User: How can a binder cover a surface that mixes hydrophobic and aromatic side chains with lysines and other polar groups, which are costly to strip of water? The target is a TNase-like domain-containing protein from Gammaproteobacteria.

Target sequence: MKKLLLIPLLFLSAHTQADYYAKVTYVYDGDTISVTKPNNAKYRVRLVNIDAPEVSHKEKAAPAQPYSAQAKQYLMSMVMNQNVLIKEHGTDNYGRFLGEVYLNKLNVNKAMVASGYAWAYRYKLADQEYLQLENNARTKKIGLWKSPNPINPYEWRKNY

Starting minibinder: MPLTPEEREKVREMRELIRELRRLYRKLRREARKNPELVDFLKLIKEQMEVAERYVDEAVKKGSSDIDLVVAMLQIAVLAAKRLLRRRRRR

Backbone model:
Amino acid sequence: MKKLLLIPLLFLSAHTQADYYAKVTYVYDGDTISVTKPNNAKYRVRLVNIDAPEVSHKEKAAPAQPYSAQAKQYLMSMVMNQNVLIKEHGTDNYGRFLGEVYLNKLNVNKAMVASGYAWAYRYKLADQEYLQLENNARTKKIGLWKSPNPINPYEWRKNY
Amino acid sequence: MPLTPEEREKVREMRELIRELRRLYRKLRREARKNPELVDFLKLIKEQMEVAERYVDEAVKKGSSDIDLVVAMLQIAVLAAKRLLRRRRRR
């Protein structure tokens, strides 16, 4: 029964993810950052479970969404040059690591939604608190929800 | 629905942090007269105070919701404002 012993080992290693600390060294937009670990390794991290208003993309002739600059600036104000805890959730198709970003006790991903600078990203969303935070921000007309016709970044990307 | 003792303490903490953030905002606003680059950061801080005040009002009226997240957001906003004031004082 030698074959069965190998399968459990591989399965166990797939369930182990190490959280890590790293310094935020760049903020691309309201949901994407670059971090540098103490060993100088650099990673792009996408804030999982959220979708921030799109910044401009020259290569697509895509204009910036309303509130994209404010979302980027809010994220920068919290995390730029700070040591953060990254809880990894895998990778995306663009080579970014998906993560929840923590500064002290603050879940930064949730703060982006609660303050009205990002939408909850509904696709395969397990943590329902993100939807509750979005609904609260909508009801209170916080941040981007002050706009009369906010456009979901997913729909925005389809038009550009 | 009355607040629990723990919730009342967190509401007091939120109010203290909002007062501190308001004091820091006034200092940054004075600095912004000399440094127009601060205008965008002032807008962010003002929005953070508005968000926090709305959460305090809801917590008092309807009971606890998301209080721990708001306290953490306020603590970080105060730290960010203090860091910005330190950099501007040295100019």

Advisor: It has to match nonpolar surfaces while leaving polar groups a partner or access to water. The starting binder, our first baseline, sets helix 2 against target Tyr74, Tyr117 and Ile142, and helix 3 against target Met78, Leu106 and Leu133. All structures and binding effects here are computed, and none has been tested experimentally.

User: What does p.Leu69Asp + p.Ala72Val do in helix 3?

Advisor: The pair is computed to be strongly unfavorable. In the baseline, binder Leu69 rests against target Lys110 and Leu133, and binder Ala72 against target Leu106. The variant cannot be placed reliably. Putting a carboxylate on nonpolar surface is a plausible cause, but neither substitution is isolated.

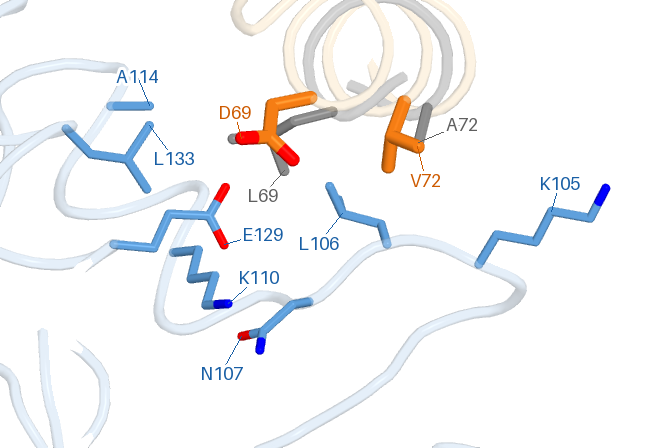
The p.Leu69Asp + p.Ala72Val variant is overlaid on the earlier pose, with old side chains gray, new ones orange and target residues, including Leu106, Lys110 and Leu133, blue. Dashes in these pictures mark polar contacts in a single prediction; the description keeps to bonds found in a majority of the models.

User: And p.Ile76Ala, further along that helix?

Advisor: The modelled interface improves, making this the baseline. Isoleucine lies against target Met78, Leu103, Asn104 and Leu106, whereas alanine only grazes the two leucines. Binder Phe41, Leu44 and Met73 gain contacts with target Ser77, Tyr117 and Ala114, respectively, suggesting that the helices settle differently.

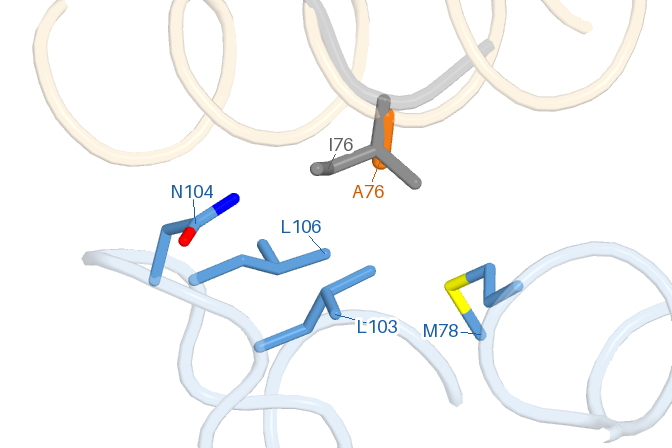
Substitution p.Ile76Ala is shown with target Met78, Leu103, Asn104 and Leu106.

User: What about p.Asp66Asn, in the loop before helix 3?

Advisor: It is superior by the score and is carried forward. Aspartate hydrogen-bonds to target Asn136, while asparagine only brushes target Glu129, Leu133 and Asn136. Removing a negative charge near Glu129 may be worth more than that bond.

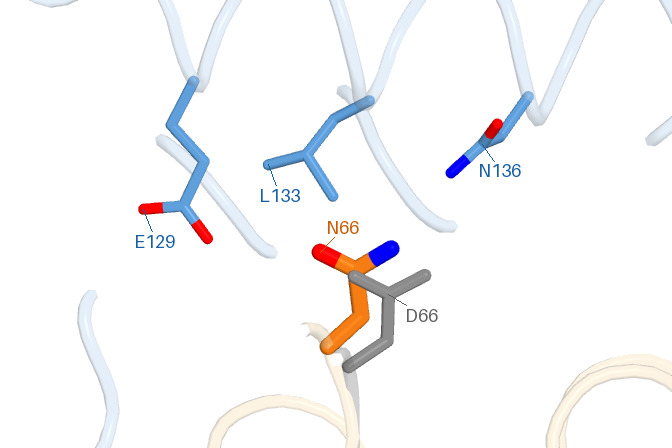
Substitution p.Asp66Asn appears beside target Glu129, Leu133 and Asn136.

User: How does p.Arg83Tyr fare, late in helix 3?

Advisor: The modelled interface deteriorates sharply, so arginine stays. Its packing against target Gln82 gives way to a tyrosine hydrogen bond with target Asn81. Binder Ala80 gains contact with target Ser77, but binder Met73 loses target Leu106 and Ala111, and binder Arg54 loses its bond to the target Lys140 backbone. Accommodating the ring may displace the binder.

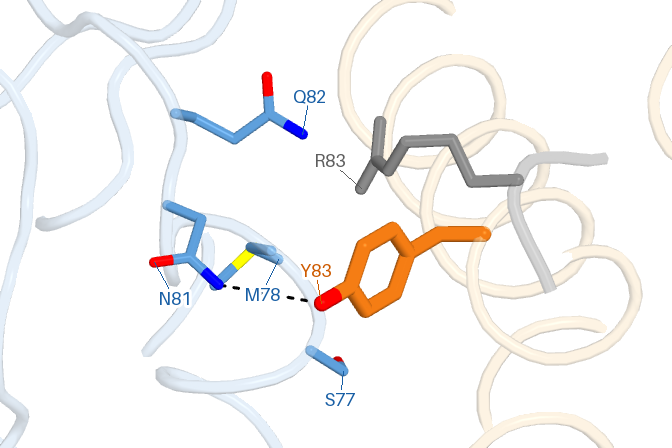
Substitution p.Arg83Tyr is drawn with target Ser77, Met78, Asn81 and Gln82.

User: What follows from p.Leu44Ala + p.Ala80Glu, in helices 2 and 3?

Advisor: This design is far inferior by the score. Binder Leu44 spans target Gln73, Tyr74 and Tyr117, but alanine reaches only Tyr74. Binder Glu80 presses on target Ser77, which Ala80 only skims, and hydrogen-bonds to target Gln82. Elsewhere, polar links to target Ser115 and Lys140 disappear. Lost leucine packing may matter, though either substitution could be responsible.

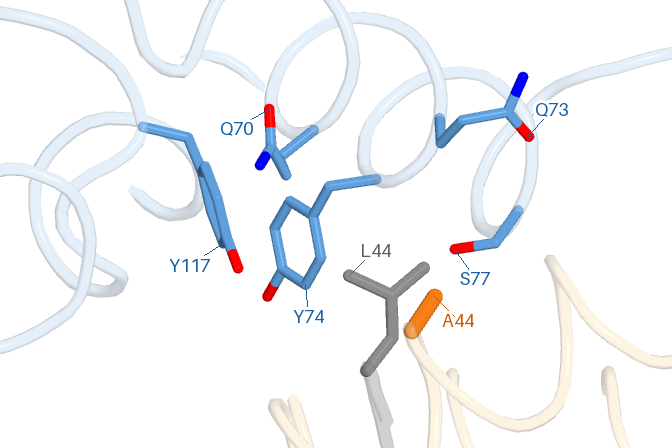
Substitution p.Leu44Ala is shown near target Gln73, Tyr74 and Tyr117.

User: And p.Leu69Ile?

Advisor: It is computed to be highly unfavorable. Isoleucine meets target Leu106 instead of Lys110 and Leu133, and binder Met73 loses target Ala114. Since the two isomers are similarly hydrophobic, shape probably matters here: isoleucine branches closer to the backbone.

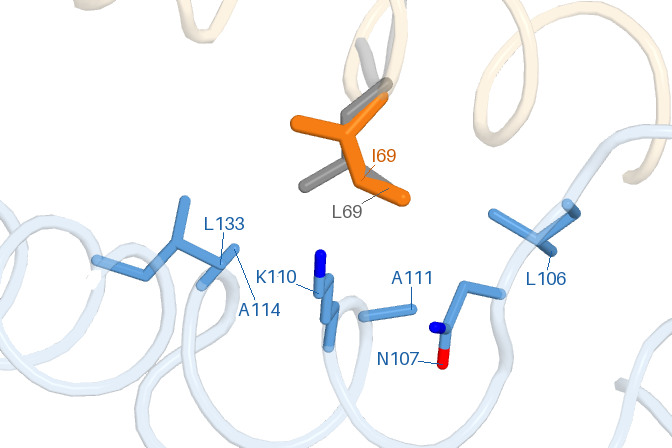
Substitution p.Leu69Ile appears among target Leu106, Lys110, Ala114 and Leu133.

User: What does p.Asp40Glu do in helix 2?

Advisor: The modelled interface is essentially unchanged, and the baseline stands. Either acid scarcely reaches target Gln73, consistent with a peripheral position. Binder Glu58 gains packing with target Lys140, while binder Leu44 loses target Tyr117.

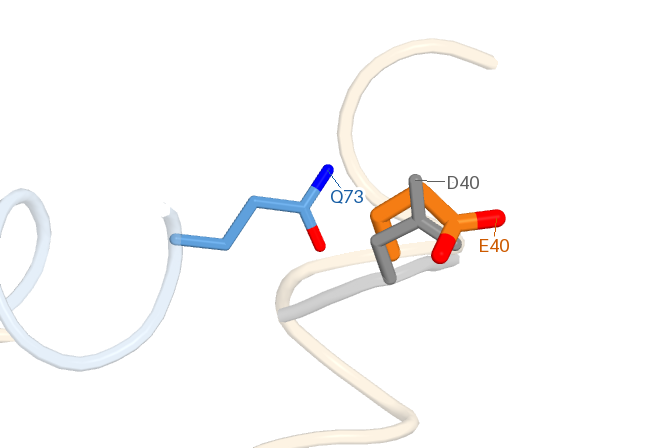
Substitution p.Asp40Glu is drawn beside target Gln73.

User: How about p.Arg54Lys + p.Ala76Thr, in helices 2 and 3?

Advisor: The pair is computed to be favorable, and both join the baseline. Binder Lys54 keeps arginine's packing and backbone hydrogen bond with target Lys140 and adds target Ile142. Binder Thr76 sits against target Met78 and Leu106, where alanine makes little contact. Binder Tyr55 also gains a bond to the target Ala114 backbone. Fuller packing may explain the gain, but the credit cannot be divided.

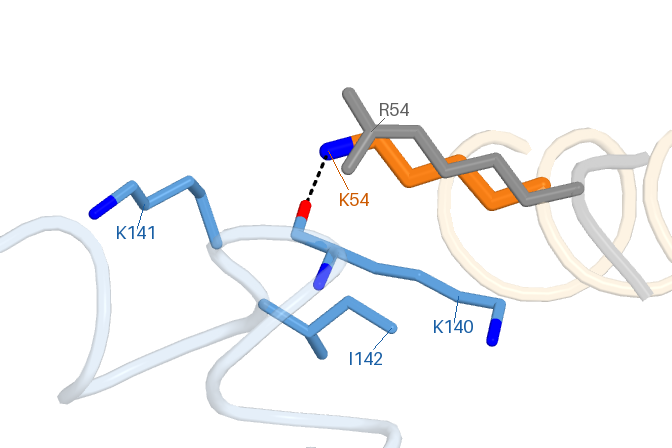
Substitution p.Arg54Lys is shown with target Lys140, Lys141 and Ile142.

User: What happens with p.Phe41Thr + p.Met73Glu, on those same helices?

Advisor: The modelled interface deteriorates severely, leaving no dependable bound arrangement. In the baseline, binder Phe41 touches target Ser77, and binder Met73 covers target Leu106, Ala111 and Ala114. That nonpolar patch offers a carboxylate little compensation for losing water, a likely penalty, although removing the phenyl ring may contribute.

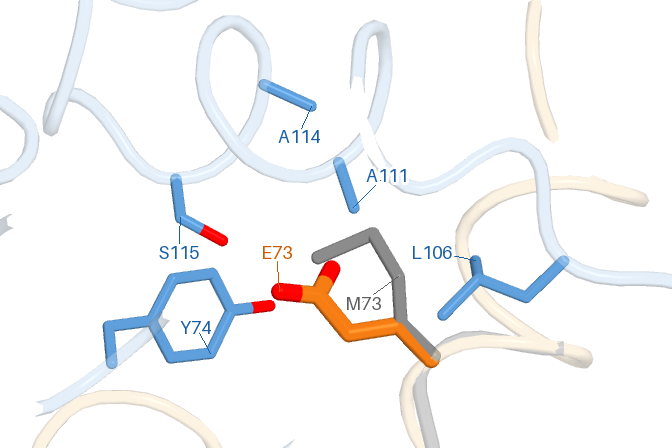
Substitution p.Met73Glu is overlaid on the earlier pose near target Leu106, Ala111 and Ala114.

User: And p.Ala72Arg, in helix 3?

Advisor: It is about level by the score, so alanine stays. Arginine retains the contact with target Leu106 and adds target Lys105. There seems to be room for a long side chain, with the extra packing perhaps offset by neighboring positive charges.

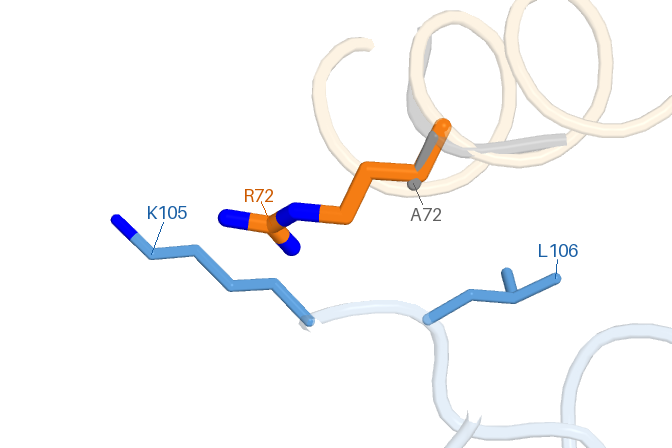
Substitution p.Ala72Arg appears beside target Lys105 and Leu106.

User: What about p.Thr76Ile, which restores the starting residue?

Advisor: It is computed to be roughly neutral, and threonine remains. Both residues contact target Met78 and Leu106, with isoleucine adding Leu103. Alanine's earlier advantage therefore does not establish a need for a small residue. The preference may depend on the intervening substitutions, which the contacts leave unresolved.

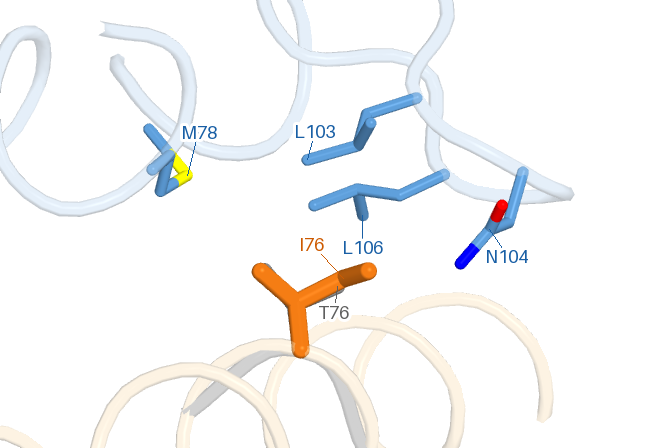
Substitution p.Thr76Ile is drawn with target Met78, Leu103, Asn104 and Leu106.

User: How does p.Phe41Tyr + p.Leu84Glu fare, in helices 2 and 3?

Advisor: This design is superior by the score and becomes the baseline. Phenylalanine leans on target Ser77, whereas tyrosine only skims it and target Gln73. Binder position 84 has no lasting target contact in either form. Binder Glu47 gains a hydrogen bond to target Tyr67 and packing with Tyr117, while binder Gln48 loses bonds to target Tyr74 and Ser115. These mixed changes do not clearly explain the result.

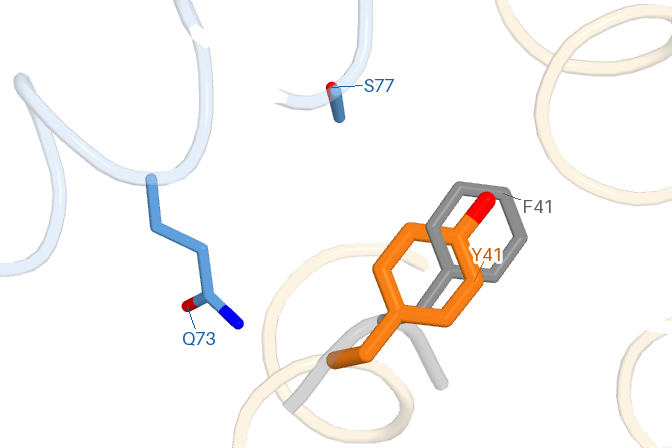
Substitution p.Phe41Tyr is shown near target Gln73 and Ser77.

User: What does p.Glu47Ile + p.Tyr55Asn do in helix 2?

Advisor: It is computed to be strongly unfavorable. Binder Glu47 hydrogen-bonds to target Tyr67 and Tyr117 and forms a salt bridge with target Lys146; isoleucine keeps only the packing against Tyr117. At binder position 55, asparagine bonds to target Asn136 but gives up the bond to the target Ala114 backbone and the packing against Lys140 and Ile142. Both sets of losses could matter.

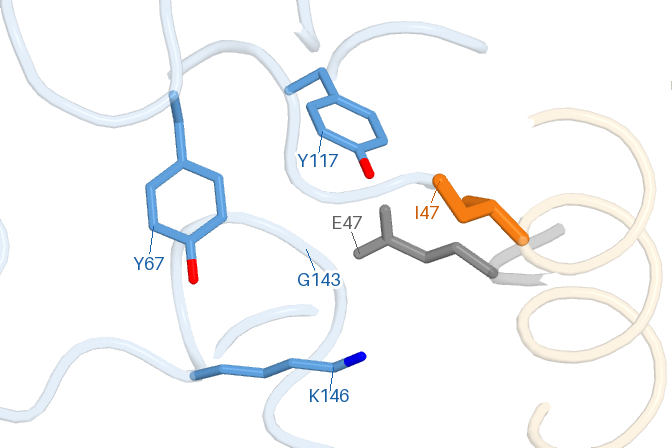
Substitution p.Glu47Ile appears with target Tyr67, Tyr117 and Lys146.

User: And p.Glu47Leu alone?

Advisor: It is far inferior by the score. Leucine also touches target Tyr117 but cannot supply the hydrogen bonds or salt bridge. Contacts with target Gln73, Met78 and Ala114 are lost elsewhere. With binder Tyr55 intact, this suggests that the glutamate's polar network matters in its own right.

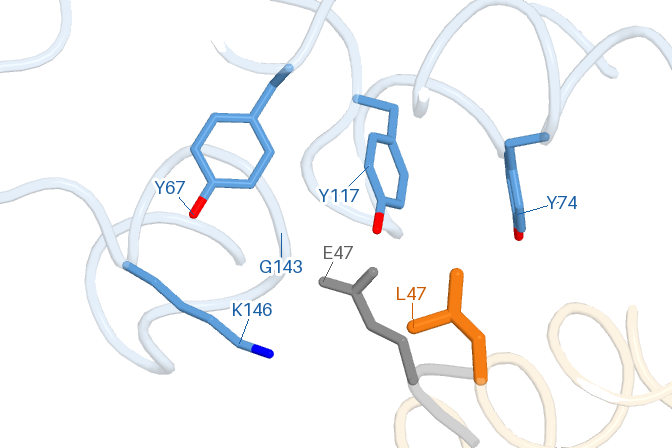
Substitution p.Glu47Leu is drawn among target Tyr67, Tyr74, Tyr117 and Lys146.

User: What about p.Gln48Ile + p.Val51Ala, also in helix 2?

Advisor: The modelled interface holds about steady, and neither is adopted. Binder position 48 still meets target Tyr74, and position 51 still meets target Ile142. Binder Asn66 gains a bond to target Asn136 as binder Glu47 loses one to target Tyr67, so gains and losses may cancel.

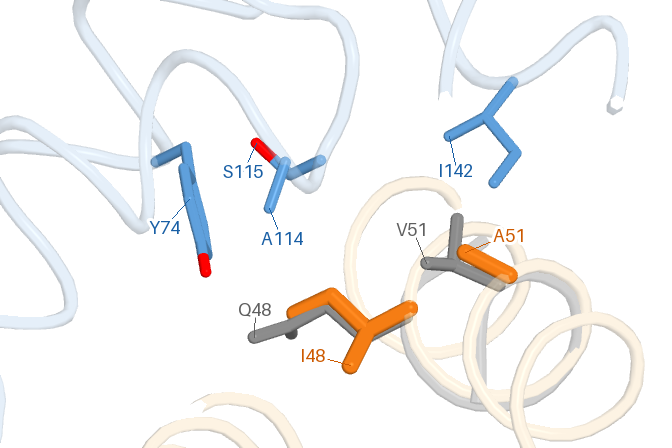
The pair p.Gln48Ile + p.Val51Ala is shown with target Tyr74, Ala114, Ser115 and Ile142.

User: What happens with p.Met73Glu + p.Thr76Ala, in helix 3?

Advisor: The modelled interface deteriorates greatly, and no reliable placement emerges. The baseline uses these side chains to cover target Met78, Leu106, Ala111 and Ala114. Alanine is tolerated at binder position 76 earlier, and both designs containing Glu73 fare badly, which points to buried charge, although that substitution never appears alone.

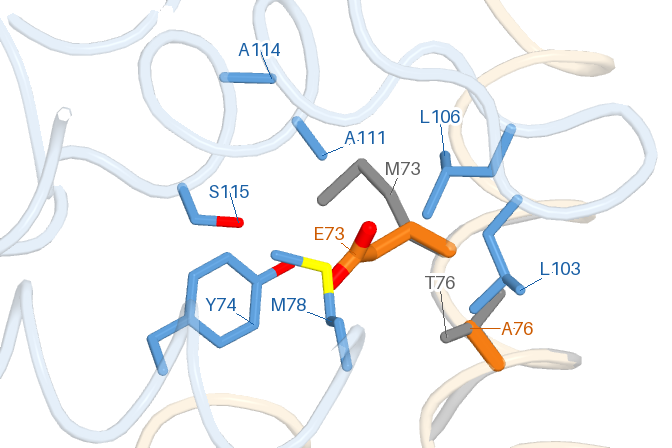
The p.Met73Glu + p.Thr76Ala variant is overlaid on the earlier pose near target Met78, Leu106, Ala111 and Ala114.

User: Which design is best overall?

Advisor: The one carrying p.Phe41Tyr + p.Arg54Lys + p.Asp66Asn + p.Ile76Thr + p.Leu84Glu. It is far superior to the start by the score, and its interface is confidently predicted.

Final sequence: MPLTPEEREKVREMRELIRELRRLYRKLRREARKNPELVDYLKLIKEQMEVAEKYVDEAVKKGSSNIDLVVAMLQTAVLAAKRELRRRRRR

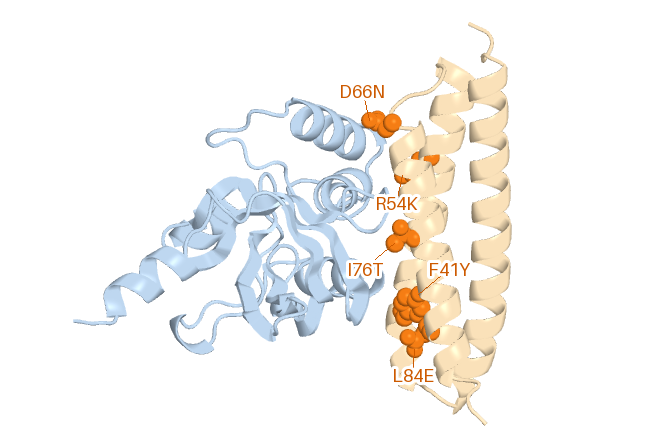
The final complex shows the target in pale blue, the binder in pale orange and side chains that differ from the start as orange spheres.

User: What does this target want from a binder?

Advisor: On binder helix 3, the predictions favor well-shaped hydrophobic side chains: Leu69 against target Lys110 and Leu133, and Met73 over target Leu106, Ala111 and Ala114. On helix 2, they favor a carboxylate at binder position 47, facing target Tyr67, Tyr117 and Lys146. Binder Leu44, Lys54 and Tyr55 supply further packing, the latter two also bonding to the target backbone, though their individual contributions are uncertain.

Around that core, the models prefer neutral asparagine at binder position 66, near target Glu129, and tolerate some variation at binder positions 40, 48, 51, 72 and 76. They disfavor aliphatic replacements for binder Glu47, isoleucine at 69, tyrosine at 83 and, judging from paired substitutions, acids at 69 or 73.